# A helical minibinder on a bacterial DUF1425 protein

Let's begin with the surface the binder covers. Our target is a bacterial DUF1425 domain-containing protein, and the site spans several loops and strands, mixing leucine, isoleucine and proline with charged side chains. A 71-residue minibinder lays its third and fourth helices across it.

Here is the target: MKSVTVAFFALLLIFGCADKMSVKVVDNSIEGDIKVLSVNERIQEGGDLKEIQLHGENQTDAYIKLRYRVEWKDKDGFSVESLQSSWRELPVYKNADFNIRLIAPSPKAVKYMIFINK

And here is the starting binder: SPELAAAIKRYKEIVANSEEFERFKKRYPKEMRIFLKYLKEAETSKQKVAFYELFFELFDEFKAQEAEEAQ

Every structure and effect we discuss is computed, and none has been confirmed by experiment. Each mutant is compared with the parent sequence, meaning the best design up to that point.

## The near end of helix 4

We start with binder Lys46 to Leu, which leaves the binder no more or less sticky in the prediction. Lysine rests against target Gly46, and leucine does the same. A glycine offers little surface for a hydrophobic side chain to bury, and the parent sequence stays.

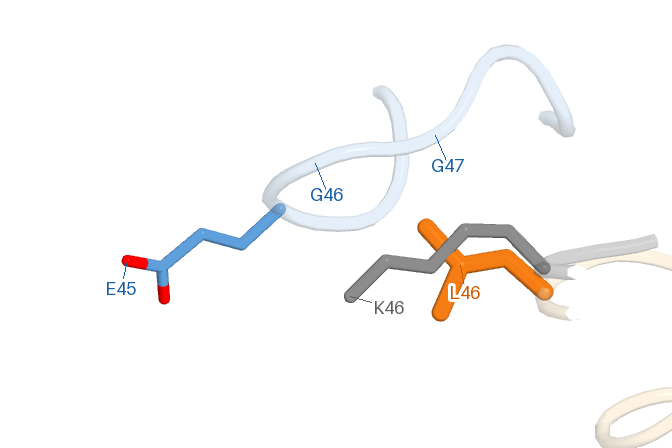
Lys46 to Leu beside target Glu45, Gly46 and Gly47, with the old side chain gray, the new one orange and target residues blue. Here and below, any dashes link polar atoms that lie close in one sampled model; a bond that most other predictions lack is treated as absent in the text.

With Lys46 to Ala, the predicted grip is tighter than before. Alanine only grazes target Gly46 and Gly47, and binder Tyr38 loses its packing against target Glu81, so added contact does not explain the gain. Perhaps a small, helix-friendly residue sits more easily beside this loop than either lysine or leucine. Ala46 joins the parent sequence.

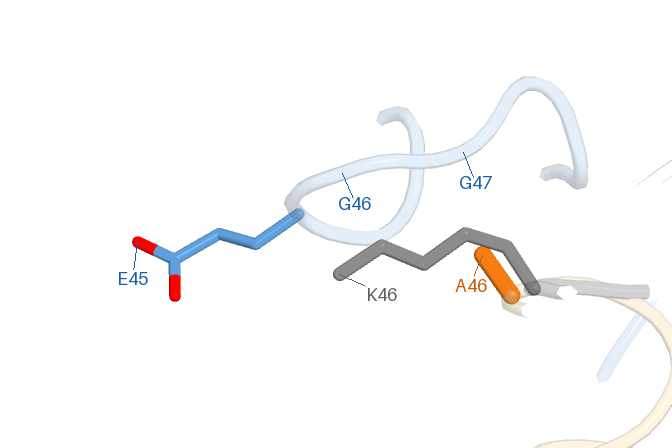
Lys46 to Ala beside target Glu45, Gly46 and Gly47.

With Gln47 to His in place, the binder is predicted to underperform the parent sequence. Histidine keeps glutamine's hydrogen bond to target Asp48 and its contact with Leu49, and also reaches Pro107. Binder Tyr38 regains Glu81, but binder Phe51 loses Leu49. The rigid ring may disturb its neighbor's packing, and we keep glutamine.

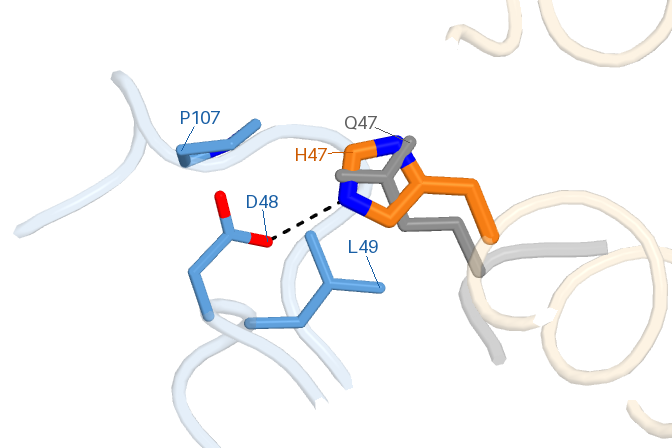
Gln47 to His with target Asp48, Leu49 and Pro107.

## Charged side chains on both helices

Predicted affinity for the Lys37 to Arg mutant goes up. On helix 3, lysine has no lasting contact with the target, whereas arginine lies against target Glu81 and forms a salt bridge with it. Binder Tyr38 also gains a hydrogen bond to target Ser82. The charge is unchanged, so arginine's reach and broad guanidinium group probably make the difference. We carry Arg37 forward.

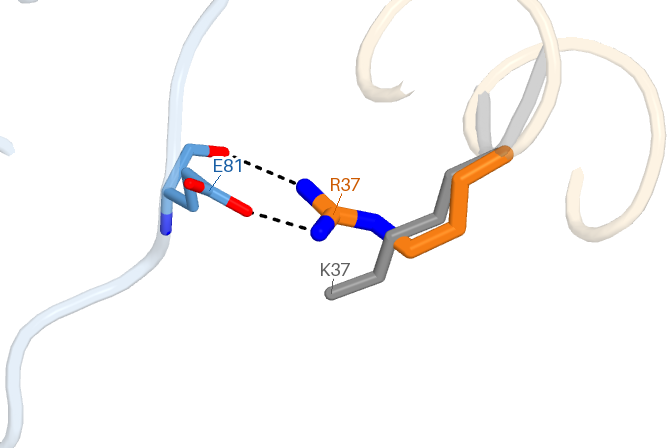
Lys37 to Arg with target Glu81.

The bottom line on Glu68 to Asp is that modelled binding is unaffected. Near the end of helix 4, glutamate only brushes target Lys65 in this parent sequence, and the shorter aspartate makes no consistent contact. There seems little to lose, and Glu68 stays.

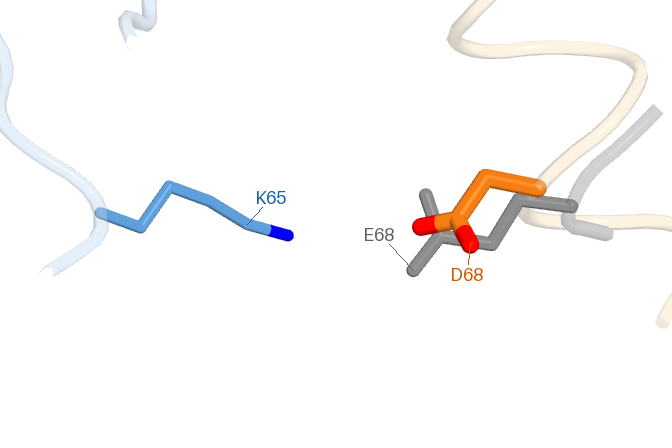
Glu68 to Asp with target Lys65.

For Glu53 to Ile, the predicted direction is flat. Both side chains just skim target Arg101, so even trading a charge for a hydrocarbon seems to matter little here. The substitution is not kept.

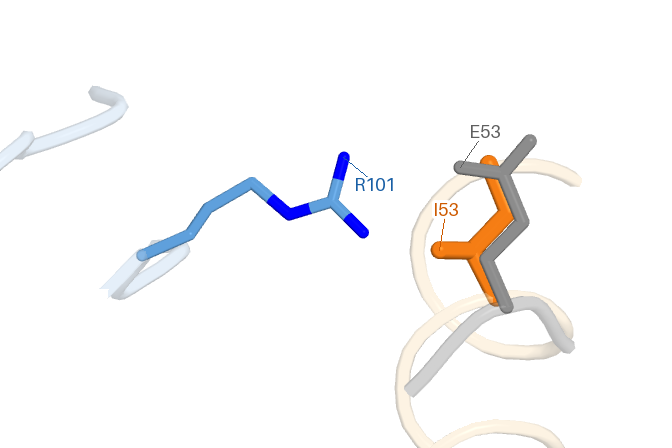
Glu53 to Ile with target Arg101.

## Around target Leu83 and Arg88

Glu31 to Leu makes the binder far less sticky in the prediction. The binder's glutamate lies against target Leu83 and hydrogen-bonds to Ser86. The mutant cannot be placed reliably, so we have no new contacts to read. Leucine cannot supply that hydrogen bond, which may help position helix 3. We keep Glu31.

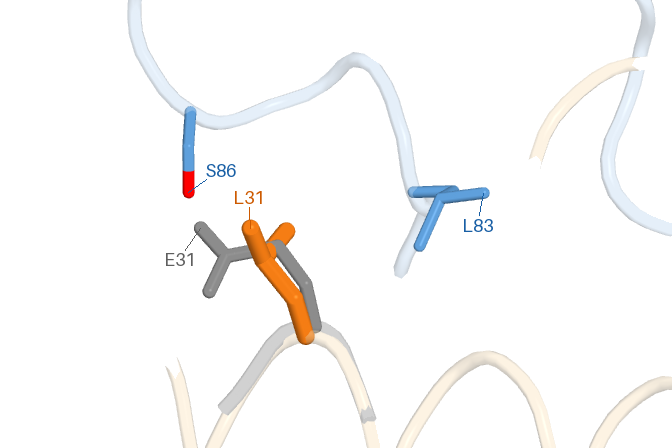
Glu31 to Leu, laid onto the earlier design's pose, with target Leu83 and Ser86.

The Ile34 to Phe mutant's computed grip is much looser. Isoleucine nestles against target Glu81, Ser82 and Leu83, while phenylalanine leaves the binding arrangement uncertain. Both are hydrophobic, so the likely problem is shape, with the ring too large for the space. Ile34 remains.

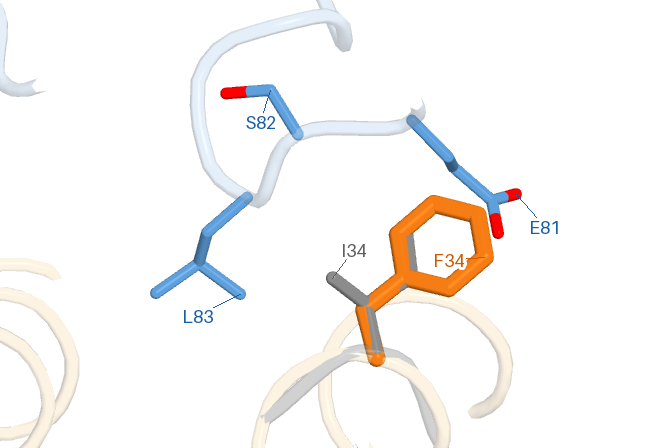
Ile34 to Phe, laid onto the earlier design's pose, with target Glu81, Ser82 and Leu83.

With Leu54 to Glu, the binder is expected to fall far short of the parent sequence. On helix 4, leucine contacts target Gln84 and Ile103. Glutamate loses Ile103 but hydrogen-bonds to Gln84 and forms a salt bridge with target Arg88, as binder Glu57 now does too. Binder Tyr38 shifts from target Ser82 and the Leu83 backbone toward Glu81.

Notice that the new polar contacts do not rescue this mutant. They probably fail to repay the cost of burying a charge and losing hydrophobic packing. Leucine stays.

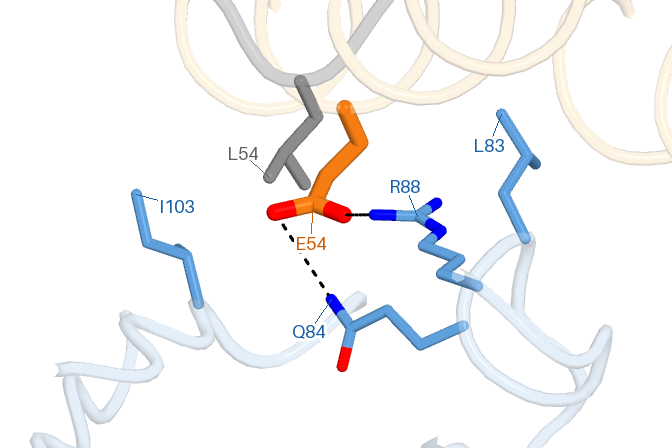
Leu54 to Glu with target Leu83, Gln84, Arg88 and Ile103.

Predicted affinity for Tyr38 to Leu rises sharply. The binder's tyrosine touches target Ser82, Leu83 and Pro105, with hydrogen bonds to Ser82 and the Leu83 backbone. Leucine keeps only the Pro105 contact. Elsewhere, however, binder Lys30 forms a salt bridge with target Glu81, and binder Leu54 settles against Leu83. A plausible reading is that the smaller side chain lets both helices seat better. Leu38 enters the parent sequence.

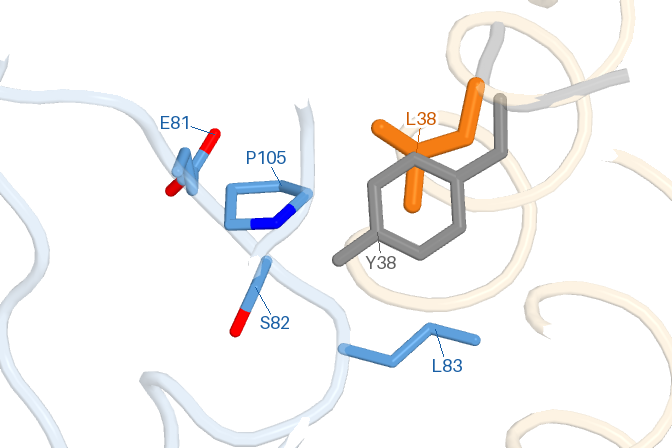
Tyr38 to Leu with target Glu81, Ser82, Leu83 and Pro105.

For Leu58 to Ala, the verdict is much poorer predicted binding. The binder's leucine leans on target Arg88, whose long side chain offers packing surface as well as charge. With alanine, no dependable placement emerges. A methyl group is presumably too short to provide that support, and we keep leucine.

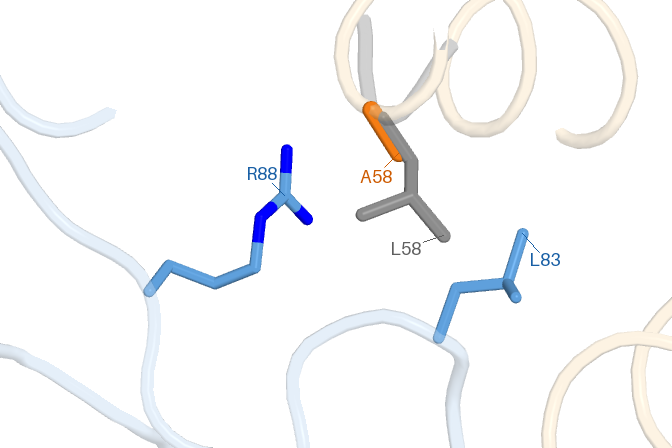
Leu58 to Ala, laid onto the earlier design's pose, with target Leu83 and Arg88.

Leu36 to Gln moves predicted binding in neither direction. Although this position is on helix 3, neither side chain holds a contact with the target, which probably explains the tolerance. The parent sequence is unchanged.

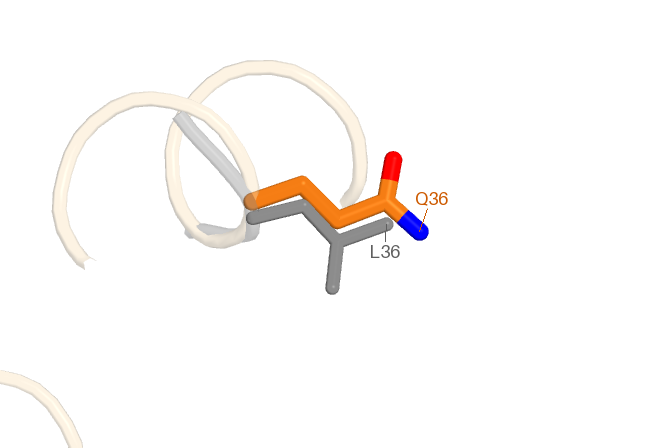
Leu36 to Gln, with no target residue close enough to be drawn.

Leu58 to Pro renders the modelled binder far less sticky. Proline still touches target Arg88, and binder Leu38 gains contact with Leu83. But binder Lys30 loses its salt bridge to Glu81, and binder Glu61 loses its hydrogen bond to the target's Glu89 backbone. Like alanine, proline lacks leucine's reach, and it may also distort helix 4. Leu58 stays.

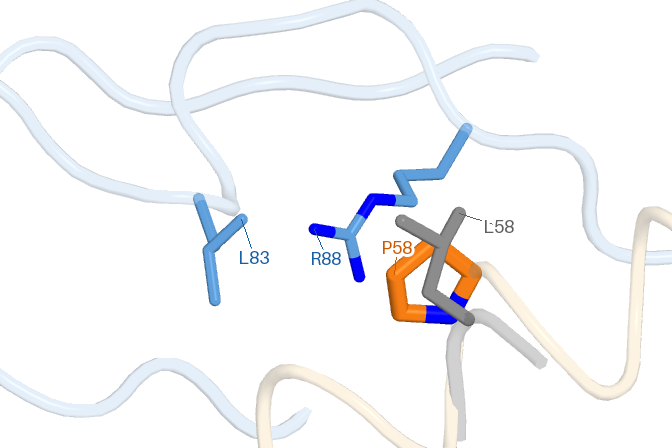
Leu58 to Pro with target Leu83 and Arg88.

## Along the length of helix 4

The Gln47 to Arg mutant's predicted grip is about the same as before. Arginine turns the hydrogen bond with target Asp48 into a salt bridge, and lies against Leu49 and Pro107 just as glutamine now does. Water may compete for this charge pair, leaving little net benefit. We retain glutamine.

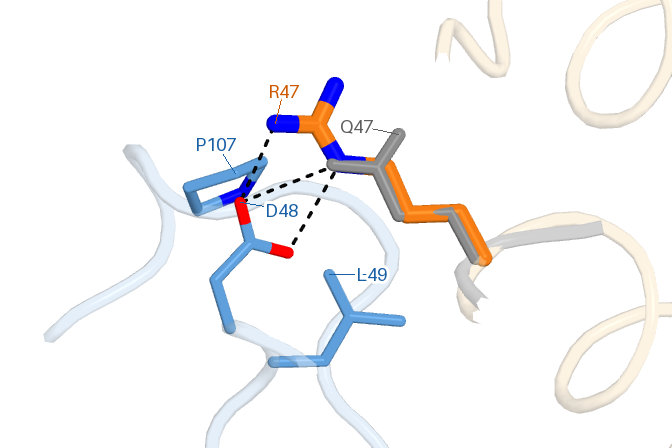
Gln47 to Arg with target Asp48, Leu49 and Pro107.

With Glu57 to Asp in place, the binder is predicted to match the parent sequence. Both acids form a salt bridge with target Arg101, whose flexible side chain can presumably accommodate a shorter partner. Glu57 remains.

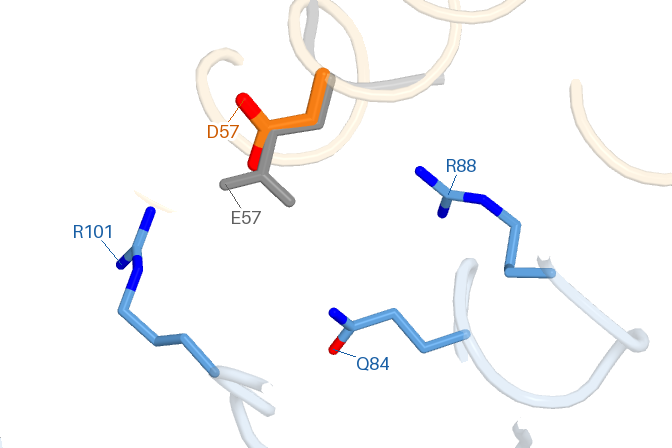
Glu57 to Asp with target Gln84, Arg88 and Arg101.

Predicted affinity for Gln65 to Tyr stays about level. The binder's glutamine makes only glancing contact with target Glu89, and the larger tyrosine finds no stable partner. We do not adopt it.

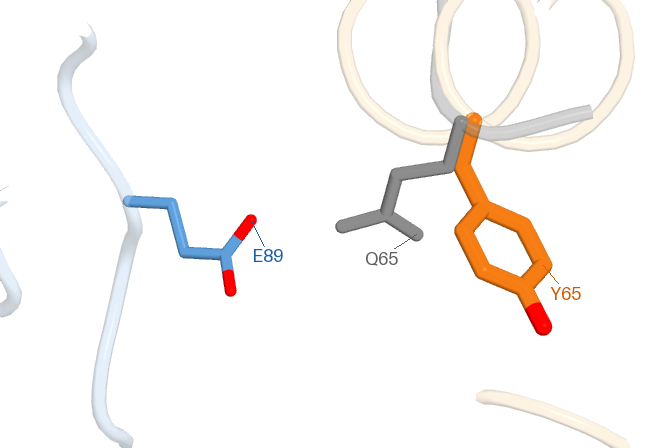
Gln65 to Tyr with target Glu89.

The upshot of Ala70 to Gln is essentially unchanged computed binding. At the binder's far end, neither side chain engages the target, so we keep alanine.

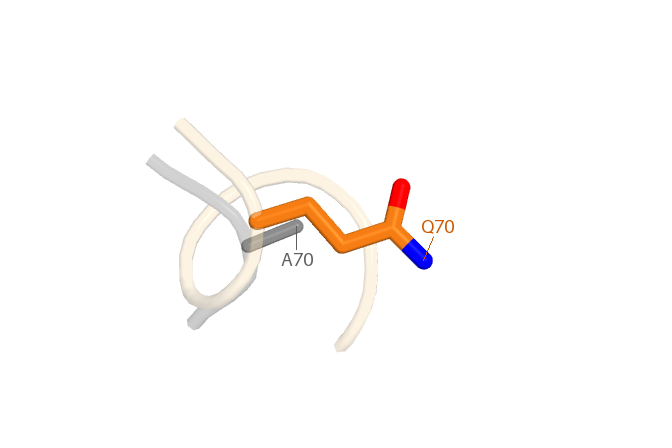
Ala70 to Gln, with no target residue close enough to be drawn.

For Gln47 to Glu, the predicted trend is neither up nor down. Glutamate trades Pro107 for target Gly47, keeps Leu49 and hydrogen-bonds to the Asp48 backbone. Both it and binder Glu43 now sit near Asp48's like charge. Meanwhile, binder Thr44 hydrogen-bonds to the target's Gly46 backbone, and the binder's Ala46 backbone to target Gln44. These bonds may offset the repulsion, and Gln47 stays.

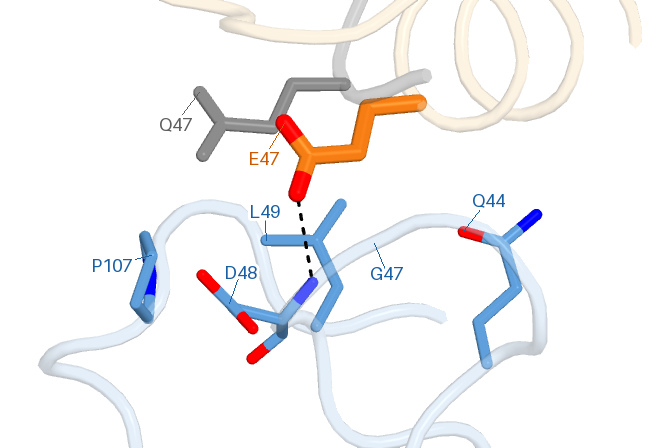
Gln47 to Glu with target Gln44, Gly47, Asp48, Leu49 and Pro107.

## The whole interface

Our best design carries Lys46 to Ala, Lys37 to Arg and Tyr38 to Leu. It is predicted to bind far better than the starting binder, with a confidently modelled interface.

Here is its sequence: SPELAAAIKRYKEIVANSEEFERFKKRYPKEMRIFLRLLKEAETSAQKVAFYELFFELFDEFKAQEAEEAQ

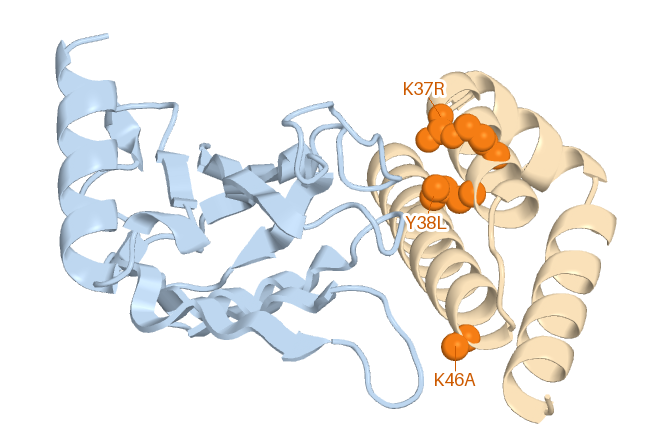
The final complex, with the target pale blue, the binder pale orange and the side chains that differ from the start as orange spheres.

So what does this target want? The predictions favor closely fitted hydrophobic side chains at the center: binder Ile34 and Leu54 around target Leu83, Leu38 on Pro105, and Leu58 against Arg88. Binder Phe35 and Phe51 add packing, though neither is tested by substitution.

Around that center, they favor binder Glu31 bonded to target Ser86, Arg37 paired with Glu81, and a small residue at binder position 46. Binder position 57 accepts either acid opposite Arg101, and position 47 accepts flexible glutamine, arginine or glutamate. Binder Lys30 and Glu61 form further, untested salt bridges to target Glu81 and Arg88. The substitutions tried at binder positions 36, 53, 65, 68 and 70 make little difference.

The predictions argue against the aromatic rings tried at binder positions 34, 38 and 47, leucine at 31, a negative charge at 54, and alanine or proline at 58. On this surface, they appear to reward a good fit more than extra polar contacts.